# An antibody Fv against a bulb-type lectin domain

The target is a bulb-type lectin domain-containing protein from Pilimelia terevasa, possibly just one domain of it. Its site spans strands and loops, with aspartates, arginines and aromatic residues close together.

Target sequence: MPKGNTLNAGDSIHAVLVGDRDAHFELKMQSDGNLVFRSYLNNGQNYVCWSIGAKGSGARAVYQNDGNFVVYVGNAAKWASDTAGKGGNSVSIDYSDTWYPGTDLWVGDTRINRGCRVP

Starting Fv: VH: QVQLVQSGGEVKKPGASVKVSCKASGYTSAYDKTSWVRQAPGQGLEWMGWIRPYSGLTKYAQKVQGRVSMTIDTHTSTANMELRSLRSDDTAVYYCAKWLNYYDGDGKDTNELVWGQGTTVTVSS VL: DVVMTQSPLSLPVTLGQPASISCRSSQSLVDNYGDIYLSWFQQRPGQSPRRLIYKNSKRDSGVPDRFSGSGSGTDFTLKISRVEAEDVGVYYCMQDLTRVHTFGGGTKVEIK

The predicted pose of the binder on its target:
């Protein structure tokens, strides 16, 4: 997700990474205002790897041109990644630097969550 | 044991391009990164970028952004780094390096780093 | 980019004596889980670099225990408890907390 883009309530970023598992990974702006990073198995099981907690109905996550990733309810900032000026140009999901199959969540060049994996 | 074998040294004119190859003689996983590091004569190490196999995801150093392309052929386990629009200050030894991540089953996260032998690129008029 | 600053640039040492090399980062190298993304490399004359230390304090396989890393936040030290002749070379710190990796300028260790 490039700078200047928004995850509205219900929107998500997905990653399907090559490996010996048919798993996928999701960062979702939920309708309750929780921003949630999950892993999924093909059988429908999912695992919450990281979240900010519910922040209120109608929240949106904005990747700002200053490099900060911010969850707003109305005009009120409810959570921020604190990544302004820290480099990079996308919010993304990439392979973890560990042996086990899993992913990390990145805001630009800053790691937000490490080692999201299917059990 | 993984070994990285690089292509031979090259002499180039300014404005040309160079492609350095790096072949892994062992295990490759989607979790590895192939990194490229260069060292000008008498100078320190300079990180150029990395590439993930399979996904093809890359990150390049700002100094070479726009002039560098990194690729990997996962069938041959061969990484390639191409540097275009060569200048005299691109004269360096170019190294590939590979992070080998594995978990030994005892709850330990093991991280190993293997280097190629280096490839000398000389840019002179 | 995270700037890595090493000191000294050159370190003449006496065999059998301790040596210390400093590295300072322009931002904290600690992640949300408390891990420190600082590595130390050795490059012997005419050789490829070799990693000695990762995560600030963990020795790579085969690295002698006379090498140790310490520090916190932005200030890091590599120590050699008893310098041996084979320890001659250039030592680099490096950060990989961010997607862009950066090396320090290097410290040349020489026997005086």

Numbering runs sequentially along each chain. All structures and outcomes here are computed, so every verdict on binding is a prediction from a modelled interface, not a measurement.

Initially, basic heavy-chain residues meet target Asp94, Asp97 and Asp109, while light-chain CDR-L1 lies along target Arg111 to Arg114. Each step modifies the working design, the best one so far.

## The charged patches and CDR-L1

Step 1 combines heavy-chain R52H with light-chain Y37W+L97Q, and predicted affinity decreases sharply. No reliable pose emerges. Histidine probably cannot replace heavy-chain Arg52's salt bridges to target Asp94 and Asp97, and tryptophan lacks the hydroxyl of light-chain Tyr37, which hydrogen-bonds to target Arg111 and Arg114.

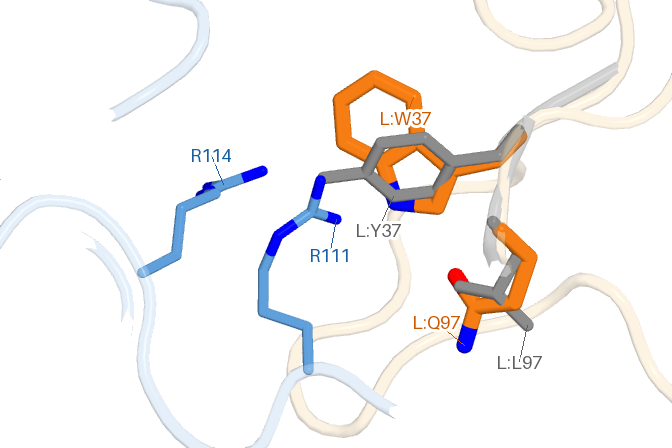
Light-chain Y37W+L97Q near target Arg111 and Arg114, with old side chains gray, new ones orange and target residues blue. These views use one predicted model apiece and draw its polar contacts as dashes; the text goes by what most predictions agree on, which may be fewer bonds.

Step 2, heavy-chain Y27L+L57D+Y102D, is predicted to be very harmful. The model cannot place this variant confidently. Heavy-chain Leu57 rests against target Asp94, so an aspartate there plausibly brings repulsion; the two tyrosines have little or no contact to lose.

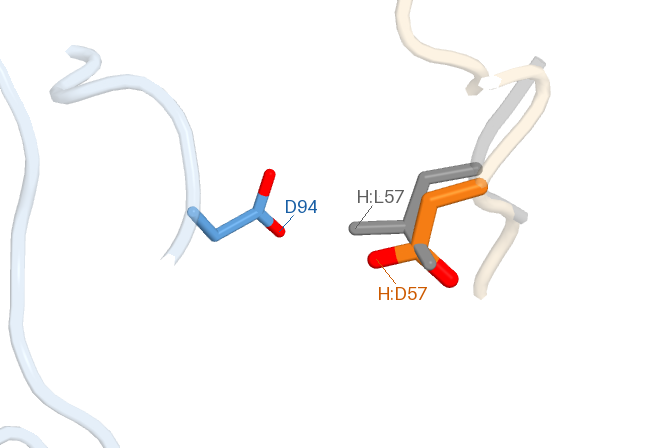
Heavy-chain L57D beside target Asp94.

With heavy-chain K59N and light-chain Y33P in step 3, the modelled interaction gets much weaker. The pose is uncertain, but asparagine cannot keep the lysine's salt bridge to target Asp109. Proline may also distort CDR-L1 where the tyrosine meets target Asn113 and Arg114.

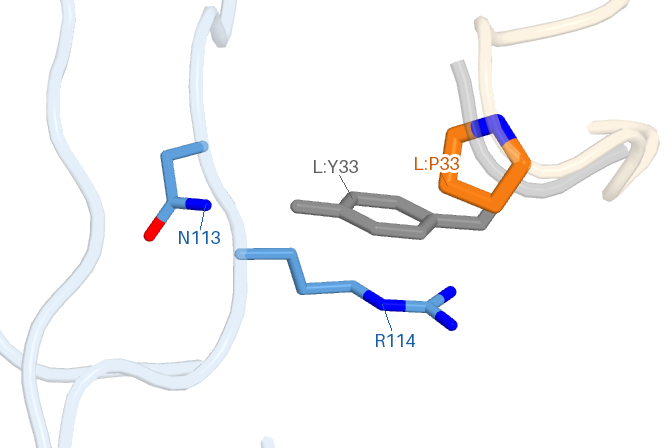
Light-chain Y33P with target Asn113 and Arg114.

Step 4 pairs heavy-chain N101R with light-chain Y37K, and predicted affinity decreases greatly, leaving no dependable pose. Lysine puts positive charge where the tyrosine hydrogen-bonds to target Arg111 and Arg114, a likely mismatch. The new arginine could also crowd target Asp97 to Trp99, which the asparagine only grazes.

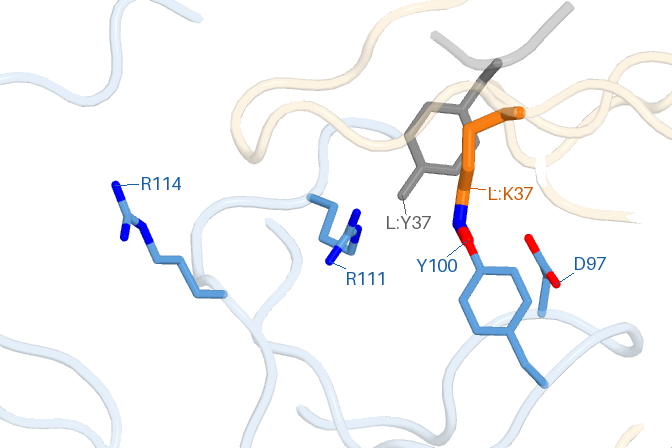
Light-chain Y37K among target Asp97, Tyr100, Arg111 and Arg114.

In step 5, light-chain N32S+Y33G is predicted to be helpful and enters the working design. Both positions lose steady contact, giving up hydrogen bonds to target Ile112 and Asn113 and packing against Arg114. The pose shifts: heavy-chain Trp99 now meets target Thr98 and Trp99, and heavy-chain Asn101 meets target Pro101, although some CDR-H1 and CDR-H2 contacts go. Smaller side chains may let the Fv settle differently.

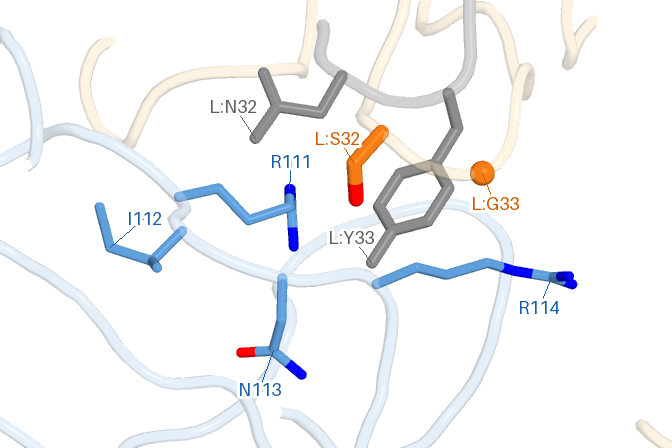
Light-chain N32S+Y33G alongside target Arg111 to Arg114.

## CDR-H3 and the target's aromatic loop

Step 6 introduces heavy-chain D104S+K108E+T110Y; predicted affinity increases, and all three are kept. None of these positions had a steady contact before. Now heavy-chain Glu108 forms a salt bridge with target Arg114, heavy-chain Tyr110 brushes target Trp99 to Pro101, and the serine stays free. Heavy-chain Asn111 gains hydrogen bonds to the backbone of target Thr98 and Trp99, while heavy-chain Lys33 trades its salt bridge with target Asp97 for a hydrogen bond. Better charge matching may contribute, but no change is isolated.

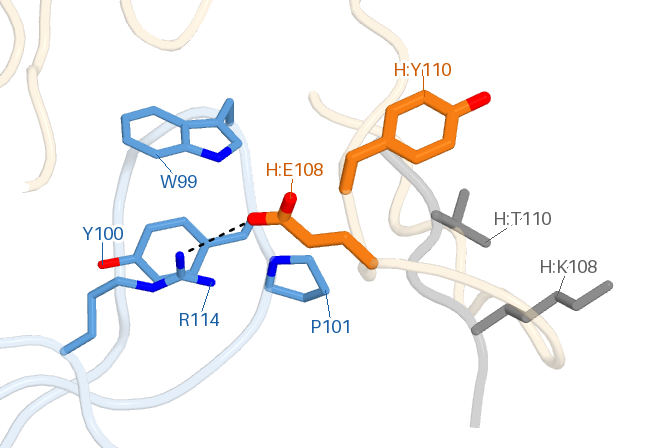
Heavy-chain K108E+T110Y with target Trp99, Tyr100, Pro101 and Arg114.

Heavy-chain T58L+W99N and light-chain S57Y make up step 7, and the modelled interaction gets far weaker. There is no trustworthy pose. Of the replaced residues only heavy-chain Trp99 has a steady contact, against target Thr98, so losing its broad ring is a reasonable suspect.

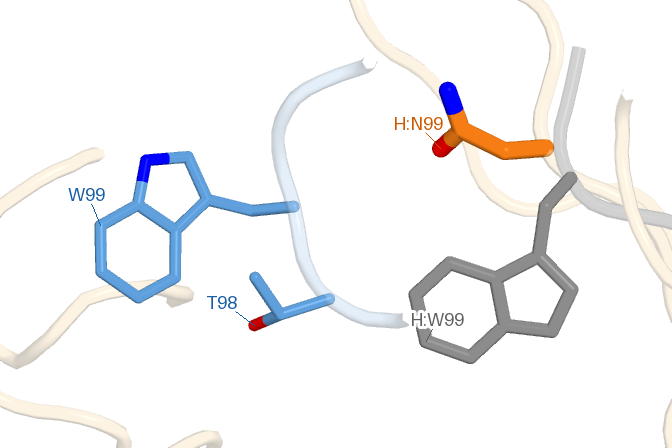
Heavy-chain W99N near target Thr98 and Trp99.

Step 8 takes heavy-chain W99N with light-chain N56V, and it too is predicted to be very harmful. In a shifted pose, the new asparagine hydrogen-bonds to the backbone of target Tyr100, while light-chain position 56 remains out of contact. The bridge from heavy-chain Lys59 to target Asp109 disappears, along with some CDR-H3 packing against target Pro101. The new contacts apparently do not compensate.

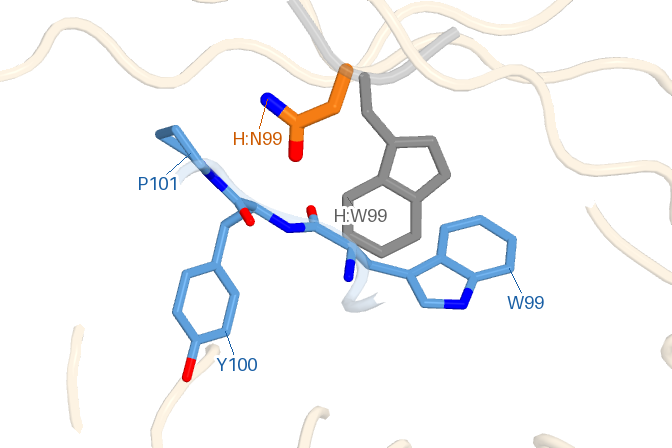
Heavy-chain W99N with target Trp99, Tyr100 and Pro101.

For step 9, heavy-chain T58L+W99N, predicted affinity again decreases steeply. The leucine makes no steady contact, and the asparagine now bonds to the backbone of target Trp99. The Fv moves and again loses packing against target Pro101, suggesting that the heavy-chain tryptophan helps hold CDR-H3 in register.

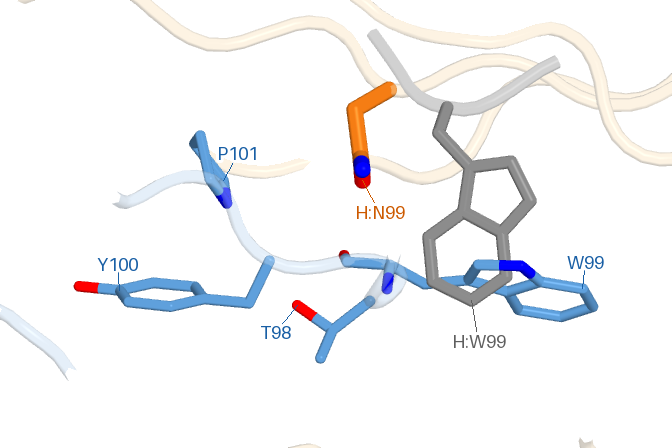
Heavy-chain W99N beside target Thr98 to Pro101.

## CDR-L3 and the acidic patch

Step 10, heavy-chain Y103F with light-chain T98I+R99L, makes the modelled interaction much weaker, and no convincing pose remains. Light-chain Thr98 has only glancing contacts, but light-chain Arg99 bridges target Asp94 and Asp109, hydrogen-bonds to Ser92 and lies against Trp106. Leucine cannot supply that polar chemistry. Phenylalanine also lacks the hydroxyl that presumably links heavy-chain Tyr103 to target Asp20, so either loss could matter.

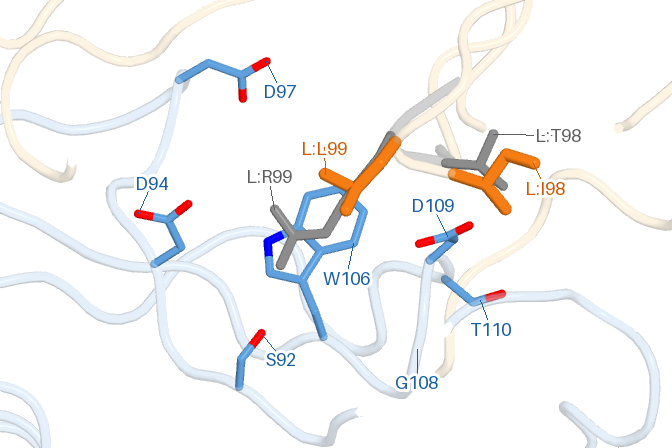
Light-chain T98I+R99L with target Ser92, Asp94, Trp106 and Asp109.

## CDR1 and CDR2 of both chains

Heavy-chain T34N+T58L, step 11, is predicted to be strongly harmful. Neither position contacts the target steadily before or after, and heavy-chain Asp109 even gains a salt bridge to target Arg117. The contacts do not explain this result.

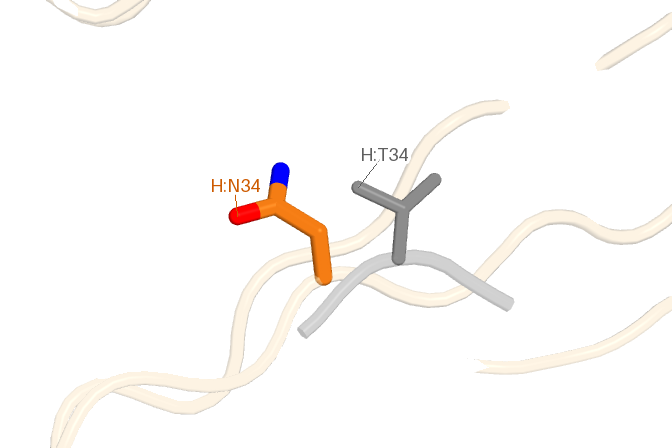
Heavy-chain T34N, with no target residue close enough to draw.

Step 12 joins heavy-chain Y31H to light-chain D31E, and predicted affinity decreases markedly. Histidine loses the tyrosine's packing against target Val18, Gly19 and Asp20. The longer glutamate presses on target Ile112 and Asn113, which the aspartate only skimmed, but the pose shifts and heavy-chain Lys59 loses its salt bridge. Either lost packing or added length might displace the Fv.

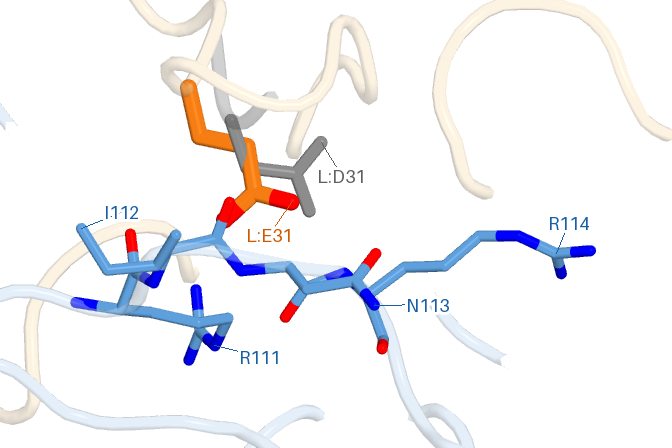
Light-chain D31E along target Arg111 to Arg114.

With light-chain G33Y+L97F in step 13, the modelled interaction gets weaker. The restored tyrosine lies against target Arg114, but light-chain Ser32 loses contact with target Trp50. Light-chain Leu97 hydrogen-bonds through its backbone to target Arg111, whereas phenylalanine hardly reaches that residue, perhaps because its ring displaces the backbone.

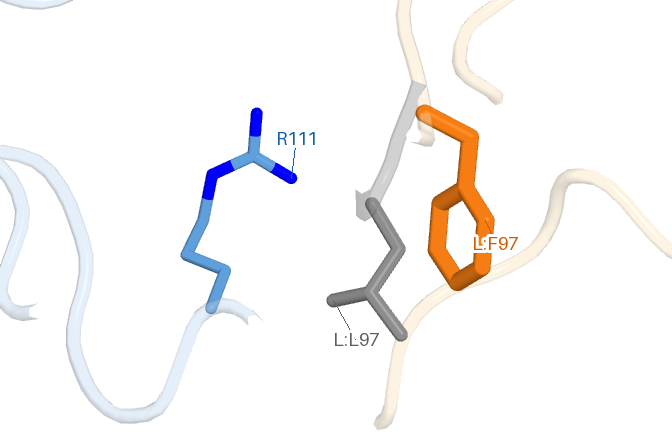
Light-chain L97F beside target Arg111.

Step 14, light-chain I36R+Y37R, is predicted to be severely harmful and yields no reliable pose. In the working design, light-chain Ile36 only grazes target Trp99, but light-chain Tyr37 nestles against target Thr98, Trp99 and Arg111 and hydrogen-bonds to Tyr100. The arginines probably spoil that fit while adding positive charge near a basic patch.

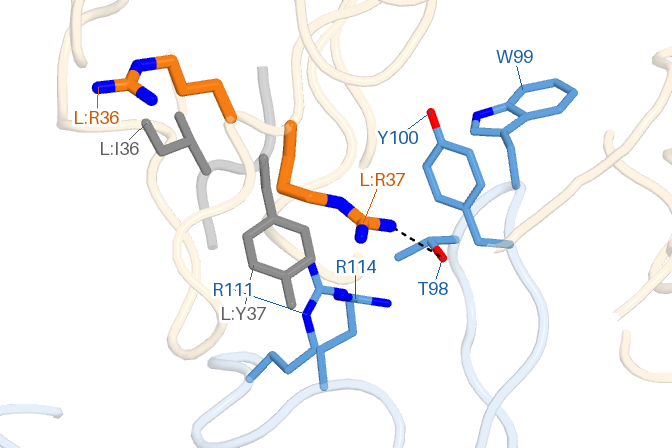
Light-chain I36R+Y37R with target Thr98, Trp99, Tyr100, Arg111 and Arg114.

In step 15, heavy-chain Y31K accompanies light-chain D35N+Y54W, and predicted affinity decreases. Of the tyrosine's partners, the lysine keeps only target Gly19. The asparagine gives up a salt bridge to target Arg114, and the tryptophan meets target Tyr100 instead of Trp99. Some packing against target Pro101 also goes, so the cost may be shared.

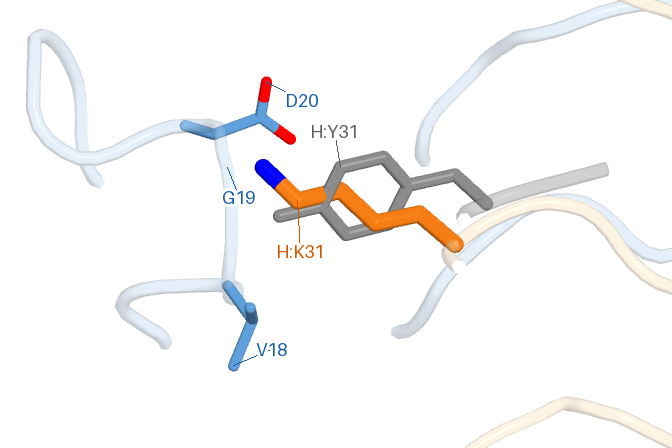
Heavy-chain Y31K near target Val18, Gly19 and Asp20.

Step 16 is light-chain N56V+S57Y; the modelled interaction gets stronger, and both changes are kept. Neither position has a steady target contact before or after, so the effect is presumably indirect. Elsewhere, heavy-chain Trp50 gains packing against target Asp97, light-chain Tyr37 against target Tyr100, and the light-chain Gly33 backbone bonds to target Asn113, while light-chain Asp35 loses its salt bridge. This casts further suspicion on heavy-chain W99N in steps 7 and 8, though it is never tested alone.

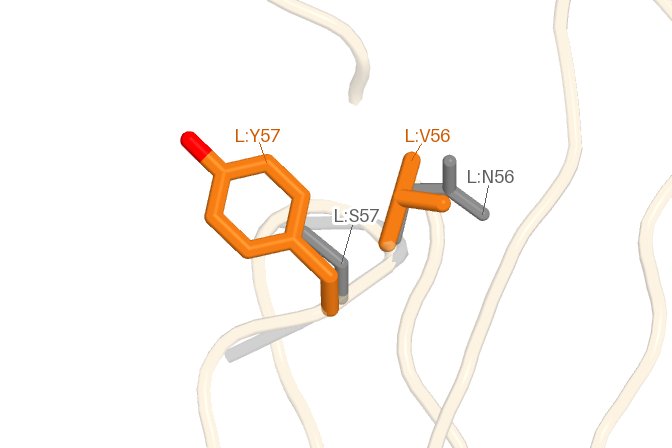
Light-chain N56V+S57Y, with no target residue close enough to draw.

## The whole interface

The best design comes from step 16 and carries heavy-chain D104S+K108E+T110Y and light-chain N32S+Y33G+N56V+S57Y. Its predicted affinity is far above that of the start, and its interface is modelled with confidence.

Final Fv: VH: QVQLVQSGGEVKKPGASVKVSCKASGYTSAYDKTSWVRQAPGQGLEWMGWIRPYSGLTKYAQKVQGRVSMTIDTHTSTANMELRSLRSDDTAVYYCAKWLNYYSGDGEDYNELVWGQGTTVTVSS VL: DVVMTQSPLSLPVTLGQPASISCRSSQSLVDSGGDIYLSWFQQRPGQSPRRLIYKVYKRDSGVPDRFSGSGSGTDFTLKISRVEAEDVGVYYCMQDLTRVHTFGGGTKVEIK

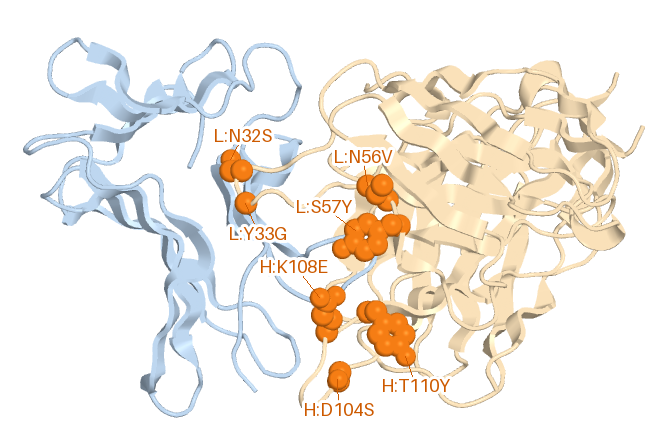
The final complex, with the target pale blue, the binder pale orange and side chains that differ from the start as orange spheres.

The predictions favor positive side chains facing the target's aspartates: heavy-chain Lys33 and Arg52 at target Asp97, heavy-chain Lys59 at target Asp109, and light-chain Arg99 between target Asp94 and Asp109. Around target Thr98 to Pro101 they favor aromatics, namely heavy-chain Trp99 and Tyr103 and light-chain Tyr37, with heavy-chain Asn111 bonding to the target backbone. Heavy-chain Tyr31 covers target Val18 and Gly19.

Along target Arg111 to Asn113, the preference is for close backbone contact through light-chain Leu97 and the small Ser32 and Gly33. The retained CDR-H3 and CDR-L2 changes are favored as groups, although none holds a steady contact in the final model, not even heavy-chain Glu108.

The predictions argue against a basic residue at light-chain position 37, an acid facing target Asp94, removing the basic or aromatic anchors, and combinations containing heavy-chain T58L. Because every step changes several residues, these preferences for individual positions remain inferences.